# Dressing a tyrosine: a minibinder on a bacterial LytTR domain

The residue that gives this site its character is a tyrosine on a strand, flanked by greasy side chains and with lysines close by. It offers a binder a broad aromatic face, but the surroundings also ask for charge in the right places. The target is an HTH LytTR-type domain-containing protein from a Flavobacteriales bacterium, and the sequence used may be only one domain of it. LytTR domains are best known as DNA-binding modules of bacterial transcription regulators.

Target: MPEQANKLEQKPQAMRTDTNGGNKERILIKANYQLVPVNLDEILFIKALSDYVIIKTTTGKYITLSTMKDMVSSLPENVFVRSHRSFIVNLDKVSAVKGSTIEIRDSEMRFSVPIGRAYKKDFKASLNAA

Starting binder, a minibinder of 84 residues: NYEEEEEGEEAIVGGRRYTARDLLDVSFFLARQYMIRRYGTSDISSLTRRTARRIVRRLFRRRGVRSRRLFRRVLEALLRRAHQ

A model of the two together, with the target as the first chain:
Amino acid sequence: MPEQANKLEQKPQAMRTDTNGGNKERILIKANYQLVPVNLDEILFIKALSDYVIIKTTTGKYITLSTMKDMVSSLPENVFVRSHRSFIVNLDKVSAVKGSTIEIRDSEMRFSVPIGRAYKKDFKASLNAA
Amino acid sequence: NYEEEEEGEEAIVGGRRYTARDLLDVSFFLARQYMIRRYGTSDISSLTRRTARRIVRRLFRRRGVRSRRLFRRVLEALLRRAHQ
Repeated sequence: MPEQANKLEQKPQAMRTDTNGGNKERILIKANYQLVPVNLDEILFIKALSDYVIIKTTTGKYITLSTMKDMVSSLPENVFVRSHRSFIVNLDKVSAVKGSTIEIRDSEMRFSVPIGRAYKKDFKASLNAA
Repeated sequence: NYEEEEEGEEAIVGGRRYTARDLLDVSFFLARQYMIRRYGTSDISSLTRRTARRIVRRLFRRRGVRSRRLFRRVLEALLRRAHQ
């Protein structure tokens, strides 16, 4: 196992770029030493795992080295809101909020994302403003 | 694709939930990083069991995940995906 290589070579960063022909915004995700453009409107939610975030989209998943703080700050704050210490949600993809659970629907698939106690007030305020 | 099969086992450590699916996704990502760095290719079809075990073990140790059952499930799933 190349322990040291993971530390130095796996520091990809999310980069934001403007859309170029459809009013769509994209970010550049550094994954596997490649820059991968991801349309923001395809992102459903983002989940933390270890030193990485998992970006769940309509077409699949992307994994990149990032803190949740850095990830949320790289995204439009009126659209992407932190709901939990381990989750960021795309407000445009929320289909329902029931108690402390956010439902996100993508075709026939459904995802449940939690709202943390410390995040509940600010999340609800962001949802109402959206 | 089949979240039901991948979500059958999980660990909870320090209030955080680690599912087999998420651990597998990150392990697969790390395996590709290893292959690119060492061999210049994102193709992991030649990933050995020994290397796969080290990758998964490092991830589990960094998060304090100690379930041997979850470890085996993730390791075997990684190898199956790599050798397809």

That tyrosine is the target's Tyr52. In the starting model, the binder's helix 1 covered it with Val26, Phe29 and Leu30, while Leu23 and Val26 reached the target's Leu49. Two acids on the same helix, Asp22 and Asp25, formed salt bridges with the target's Lys47 and Lys61. On helix 2, Arg62 paired with the target's Asp51 and Arg63 lay against Ser50. The backbones of Gly14 and Gly15 hydrogen-bonded to the target's Arg85. Nothing was tested at the bench: the structures and the effects on binding alike are a model's predictions.

## Helix 1 over Tyr52 and Leu49

The first mutant combined L30Y, V56M and R58Y. Leu30 had packed against the target's Tyr52, Val56 had no steady partner, and Arg58 had rested on the target's Glu3. With L30Y, V56M and R58Y, the binder was expected to bind far less tightly, so the starting design remained the incumbent. The model gave no trustworthy placement for the new side chains, and with three swaps made together the blame can't be divided.

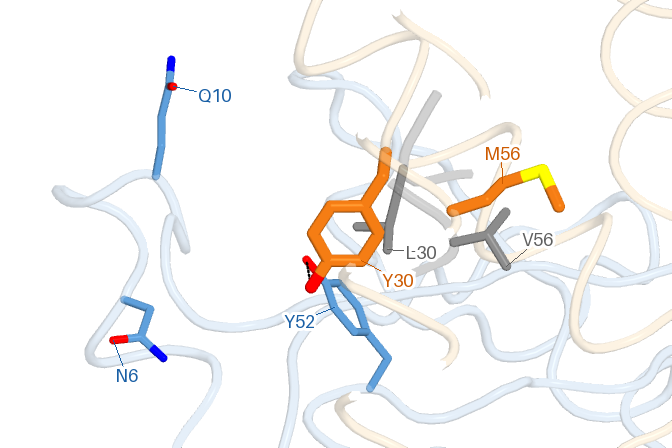
Close-up of L30Y and V56M with the target's Asn6, Gln10 and Tyr52; the old side chains are gray, the new ones orange and the target's residues blue. In every panel, a dashed line is a polar contact in that particular model; the text counts only contacts that most of the models share.

The next mutant carried one swap, R32Y, also on helix 1. Arg32 had only grazed the target's Asn32. Carrying R32Y, the binder was predicted to attach to the target less firmly, and the incumbent stayed. Again there was no reliable pose to read. The swap removed a positive charge and added an aromatic ring, but the contacts don't show which of those mattered.

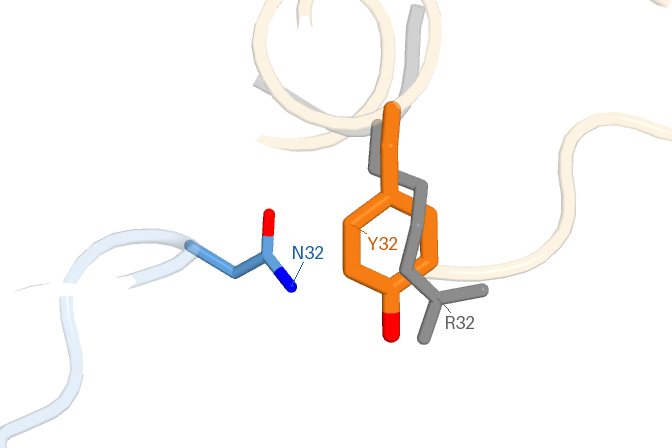
Close-up of R32Y with the target's Asn32.

L23F came next. Leu23 had packed on the target's Leu49. If I had to sum up the predicted effect of L23F in a word, it'd be neutral, and the incumbent was kept. Phe23 still packed on Leu49, although the pose shifted: the binder's Glu3 left the target's Phe111, and Asp22 left Leu49. Both versions of residue 23 are hydrophobic, which probably explains why Leu49 accepted either.

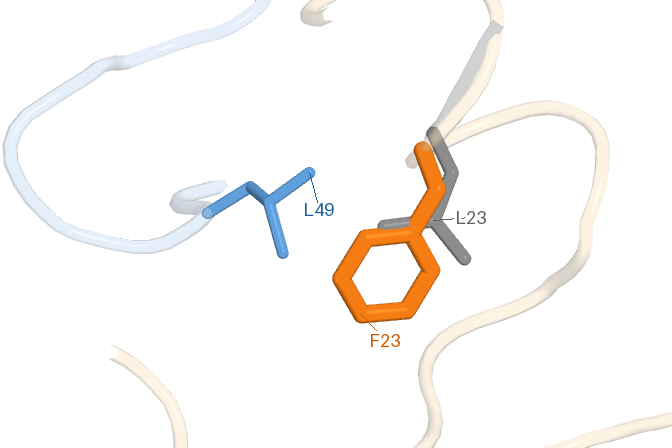
Close-up of L23F with the target's Leu49.

Another mutant joined L23I, R37K and R54L. Leu23 had its contact with Leu49, Arg37 had packed on the target's Ala5, and Arg54 on helix 2 had touched nothing steadily. With all three swaps on board, the binder's engagement with the target was predicted to be preserved, so the incumbent didn't change. Ile23 now only brushed Leu49, Lys37 only brushed the target's Tyr33, and Leu54 made no steady contact. The binder's Glu3 and Asp22 again gave up Phe111 and Leu49. The thinner contacts may have cost little, or the swaps may have offset one another.

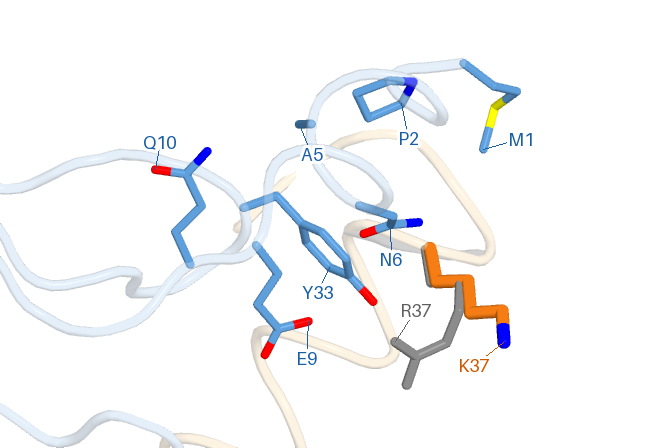
Close-up of R37K with the target's Met1, Pro2, Ala5, Asn6, Glu9, Gln10 and Tyr33.

## Helix 2 beside Ser50, and helix 1 at the Asn32 loop

R63V changed a helix 2 residue whose long, charged side chain had packed on the target's Ser50. Tried R63V; binding to the target rose, per model, and this mutant became the incumbent. Val63 still packed on Ser50, while the pose shifted and the binder's Glu3 lost Phe111. A compact, uncharged side chain probably suits this spot better than arginine.

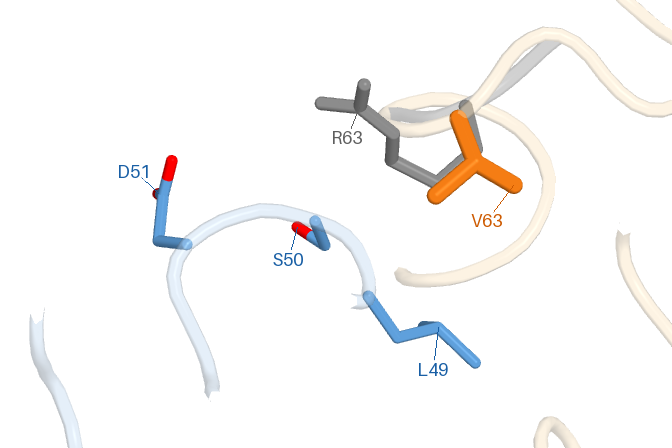
Close-up of R63V with the target's Leu49, Ser50 and Asp51.

V63N then revisited the position, where Val63 packed on Ser50. With V63N, the binder was expected to bind just as tightly, and Val63 stayed in the incumbent. Asn63 kept the packing and added a hydrogen bond to Ser50. Valine and asparagine are both small and uncharged, so the new bond may simply have made up for the lost hydrophobic character.

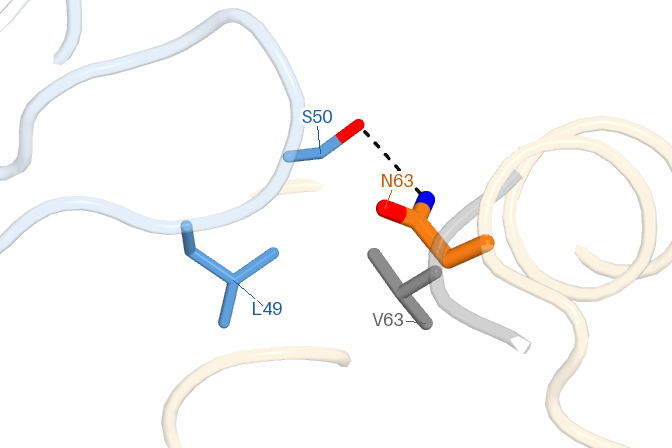
Close-up of V63N with the target's Leu49 and Ser50.

I36L moved to the far part of helix 1, where Ile36 packed on the target's Asn32 and Tyr33. Carrying I36L, the binder was predicted to attach with equal firmness, and the incumbent held its place. Leu36 touched the same two residues. The two side chains match in size and greasiness, which likely accounts for the result.

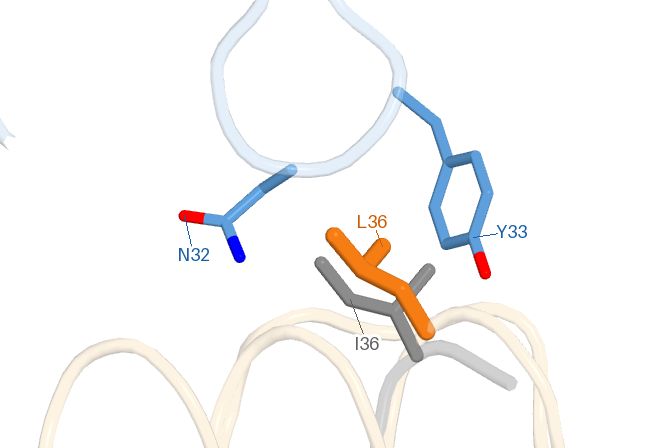
Close-up of I36L with the target's Asn32 and Tyr33.

L59E returned to helix 2, where Leu59 made light contact with the target's Leu49 and Ser50. If I had to sum up L59E in a word, it'd be worse, by a wide predicted margin, and the incumbent stayed. Glu59 made the same light contacts, but Leu23 lost its packing on Leu49. A negative charge is probably a poor companion for the hydrophobic Leu49.

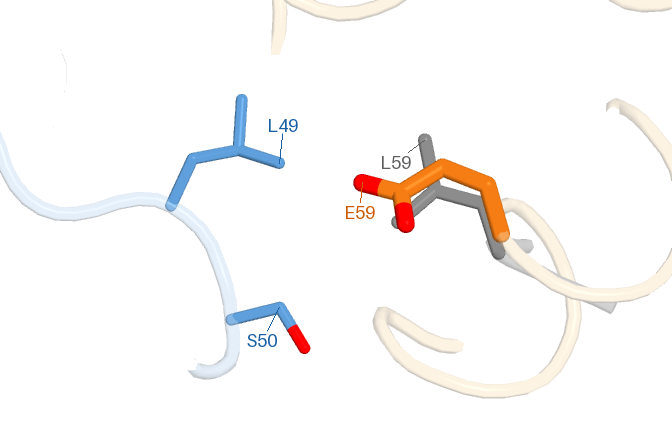
Close-up of L59E with the target's Leu49 and Ser50.

V63L kept the side chain beside Ser50 hydrophobic but made it larger. With this swap, the binder's engagement with the target was predicted to be impaired, and Val63 was retained. Leu63 packed on Leu49 as well as Ser50, so the contact list alone would have suggested the opposite. The extra bulk may have been unwelcome.

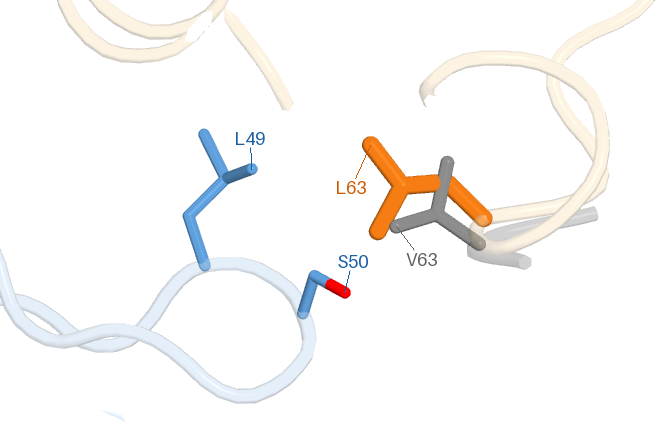
Close-up of V63L with the target's Leu49 and Ser50.

## Tyr52 approached from two helices

L30I altered the helix 1 residue packed on the target's Tyr52. Tried L30I; binding to the target rose, per model, and Ile30 entered the incumbent. It packed on Tyr52 just as Leu30 had. The two side chains have the same size and differ only in branching, and the contacts don't reveal why one should be preferred.

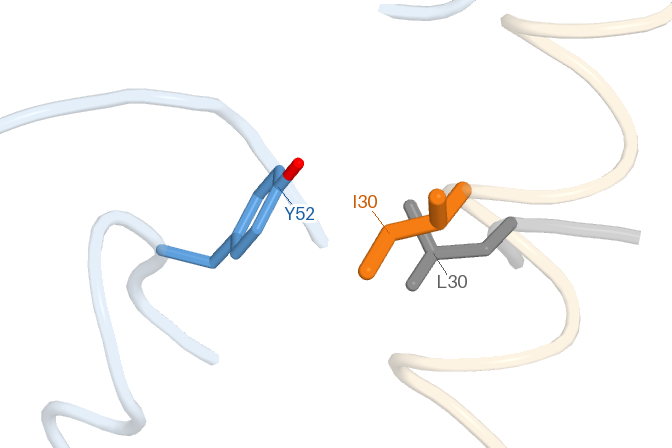
Close-up of L30I with the target's Tyr52.

L59Y put an aromatic ring on helix 2, in place of a leucine that now packed on the target's Leu49. With L59Y, the binder was expected to bind far less tightly, and the incumbent was unchanged. Tyr59 left Leu49 and packed on Tyr52. Gly15 gained a backbone hydrogen bond to Arg85, Asp22 gained Leu49 and Gln33 gained Asn32. In exchange, Arg16 lost its packing on Arg85, the backbone of Arg17 lost its hydrogen bond to Lys47, and Asp22 lost Ile54. Tyrosine is larger and more polar than leucine, and probably fits poorly here.

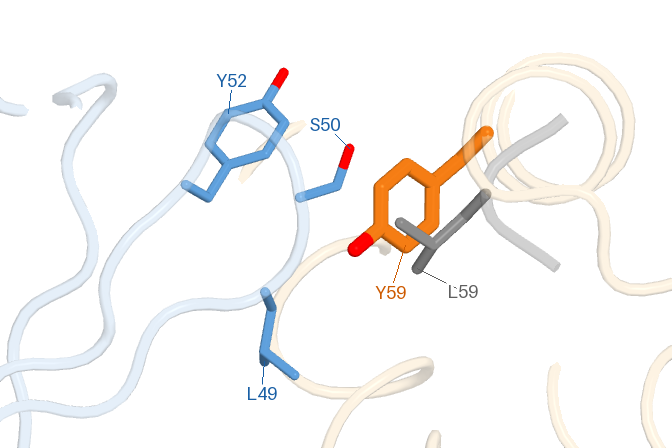
Close-up of L59Y with the target's Leu49, Ser50 and Tyr52.

## Positions away from the contact surface

One mutant grouped L24A on helix 1 with I44L and T48S in a binder loop. None of the three old residues had a steady contact with the target. Carrying L24A, I44L and T48S, the binder was predicted to attach more firmly, and all three swaps passed into the incumbent. The new residues didn't touch the target either, so the contacts can't explain the gain, nor can it be assigned to any one swap.

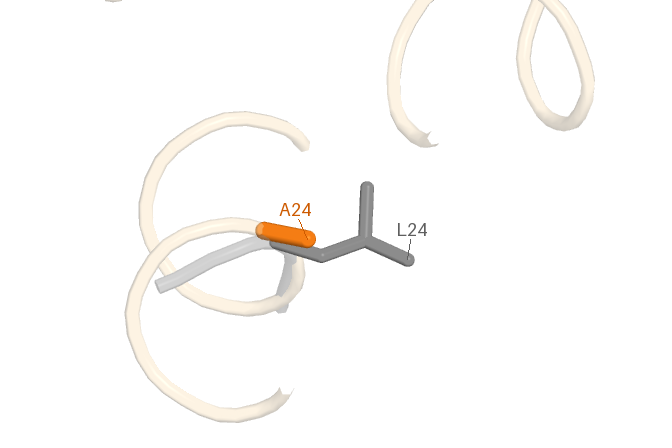
Close-up of L24A, with no target residue close enough to be drawn.

Y2Q, R68S and R73I were then combined, the first near the start of the chain and the others on helix 3. All three old residues sat clear of the target. If I had to sum up the predicted effect of the trio in a word, it'd be neutral, and the incumbent went on without them. The replacements made no steady contacts, in keeping with the flat result.

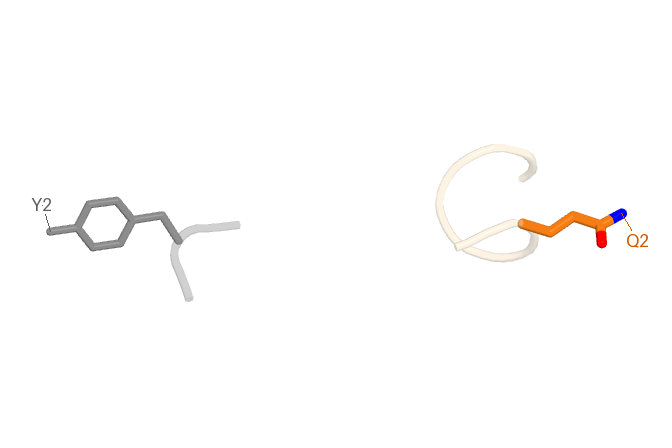
Close-up of Y2Q, with the old binder laid onto the new pose and no target residue close enough to be drawn.

## The charged and aromatic core, and helix 3 behind it

The next mutant brought together D22E, F29M and R62Y. Asp22 had formed a salt bridge with Lys47 and packed on Ile54; Phe29 had packed on Ala31, Tyr52 and Ile63; Arg62 had formed a salt bridge with Asp51. With these three swaps, the binder's engagement with the target was predicted to be severely impaired, and the incumbent stood. No dependable pose emerged. R62Y removed the charge that paired with Asp51 and F29M removed an aromatic ring, so either could have contributed, but the swaps weren't separated.

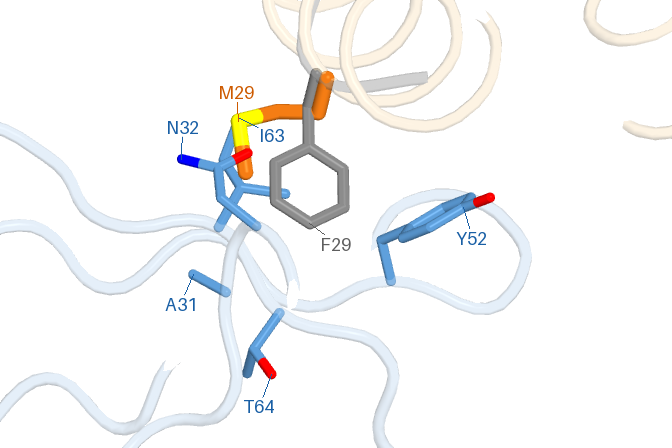
Close-up of F29M, laid onto the earlier design's pose, with the target's Ala31, Asn32, Tyr52, Ile63 and Thr64.

L78F changed a helix 3 residue that made no steady contact with the target. Tried L78F; binding to the target dropped, per model, and Leu78 was kept. Phe78 made no contact either, so the interface offers no explanation. The larger side chain may have disturbed the binder itself.

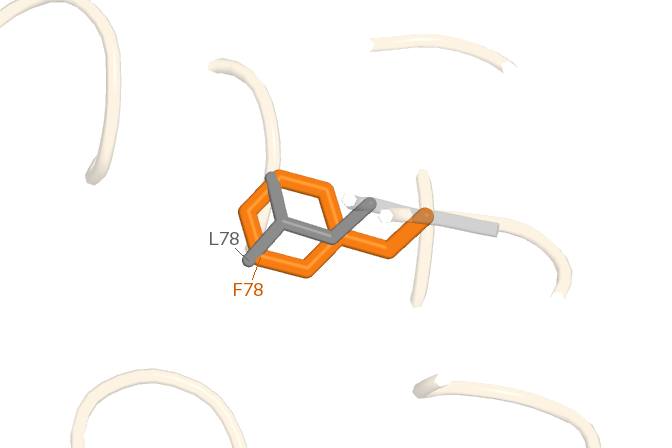
Close-up of L78F, with no target residue close enough to be drawn.

V26L enlarged a helix 1 side chain that packed on Leu49, Tyr52 and Ile54. With V26L, the binder was expected to bind far less tightly, and Val26 remained. Leu26 held on to Leu49 and Tyr52 but lost Ile54. Asp22 gained Leu49, Phe29 gained Asn32 and Arg37 gained Tyr33, while the backbone hydrogen bonds from Gly14 to Arg85 and from Arg17 to Lys47 disappeared, as did Leu23's packing on Leu49. There is probably little room for a larger side chain at this position.

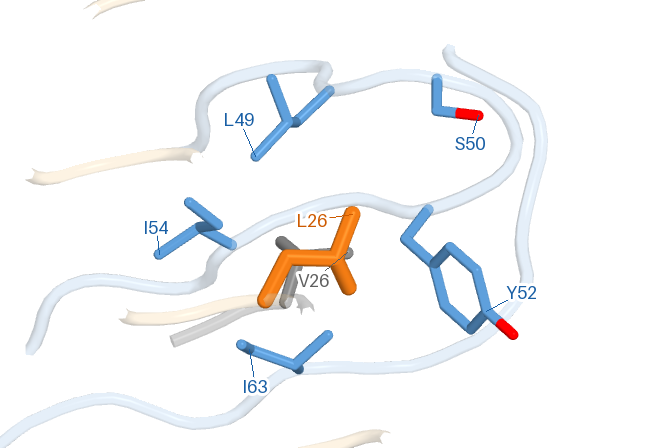
Close-up of V26L with the target's Leu49, Ser50, Tyr52, Ile54 and Ile63.

F29I tested the neighboring aromatic, which packed on Ala31, Tyr52 and Ile63. Carrying F29I, the binder was predicted to attach far less firmly, and the incumbent kept Phe29. Ile29 still met Tyr52 and Ile63 but not Ala31. Around it, Arg16 exchanged packing on Arg85 for packing on Ser86, Val26 lost Ile54, and the side chain of Gln33 gave up its hydrogen bond to the backbone of Asn32 for one to Tyr52. Isoleucine is smaller and has no ring, so it probably fills this spot less well.

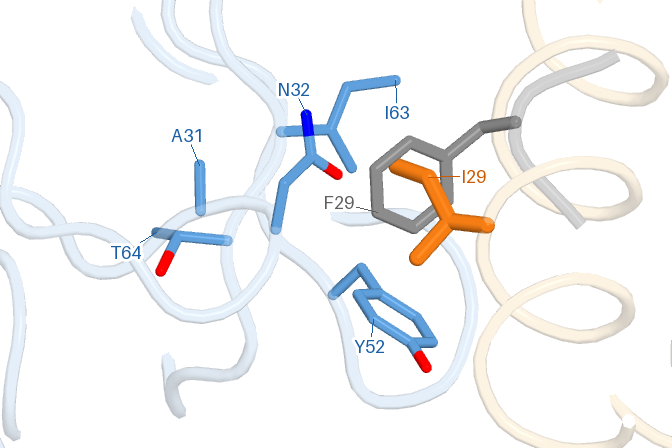
Close-up of F29I with the target's Ala31, Asn32, Tyr52, Ile63 and Thr64.

R16N, V26M and R32T were made together. Arg16 had packed on Arg85 despite the like charges and hydrogen-bonded to Ser86; Val26 had its three hydrophobic partners; Arg32 had packed on Asn32. If I had to sum up the set in a word, it'd be worse, and by a large predicted margin, so the incumbent was retained. There was no pose to trust. The result fits the earlier sensitivity at Val26, but the three swaps can't be told apart.

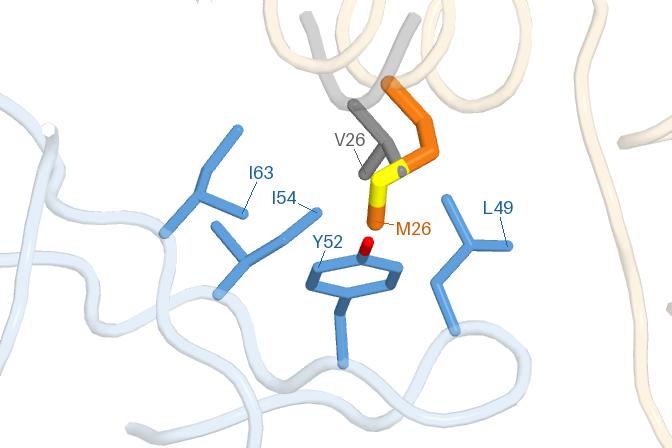
Close-up of V26M with the target's Leu49, Tyr52, Ile54 and Ile63.

## The best design

The incumbent left standing carried L24A, L30I, I44L, T48S and R63V, and was predicted to bind far better than the starting design.

Best design: NYEEEEEGEEAIVGGRRYTARDLADVSFFIARQYMIRRYGTSDLSSLSRRTARRIVRRLFRRVGVRSRRLFRRVLEALLRRAHQ

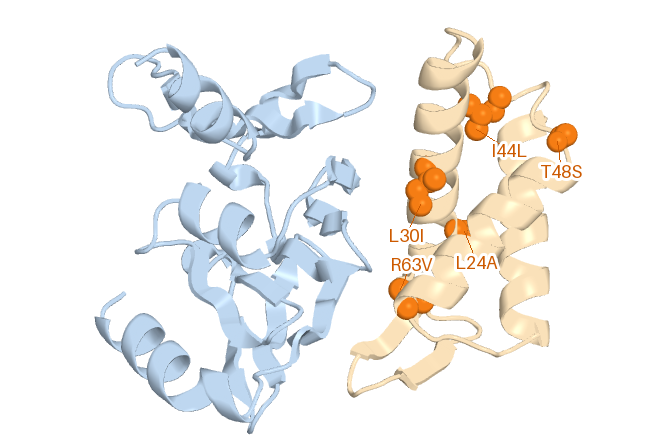
The whole complex, with the target in pale blue, the binder in pale orange and the side chains that differ from the start as orange spheres.

## What this target wants from a binder

The predictions favor a hydrophobic helix 1 over Tyr52, with tight limits on shape. Position 29 wants an aromatic: phenylalanine was far ahead of isoleucine. Position 26 wants valine, since even leucine was costly. Position 30 favors isoleucine over leucine. Positions 23 and 36 look more forgiving, as long as they stay hydrophobic.

On helix 2, position 59 calls for leucine facing Leu49, and both glutamate and tyrosine should be avoided there. Beside Ser50, position 63 favors something small and uncharged: valine and asparagine were predicted equal, while arginine and leucine fell behind.

Charge should answer charge. Asp22 and Asp25 face Lys47 and Lys61, and Arg62 faces Asp51. These pairs make chemical sense and are worth keeping, but the evidence is thin: positions 22 and 62 were changed only in company, and position 25 never was. Arg32 seems worth keeping too, since tyrosine there was predicted to be worse. Arg16, close to the target's Arg85, remains an open question.

Finally, residues that never touch the target still deserve care. Swaps at positions 24, 44 and 48 together brought a predicted gain, and one at position 78 a predicted loss, neither of which the interface contacts explain.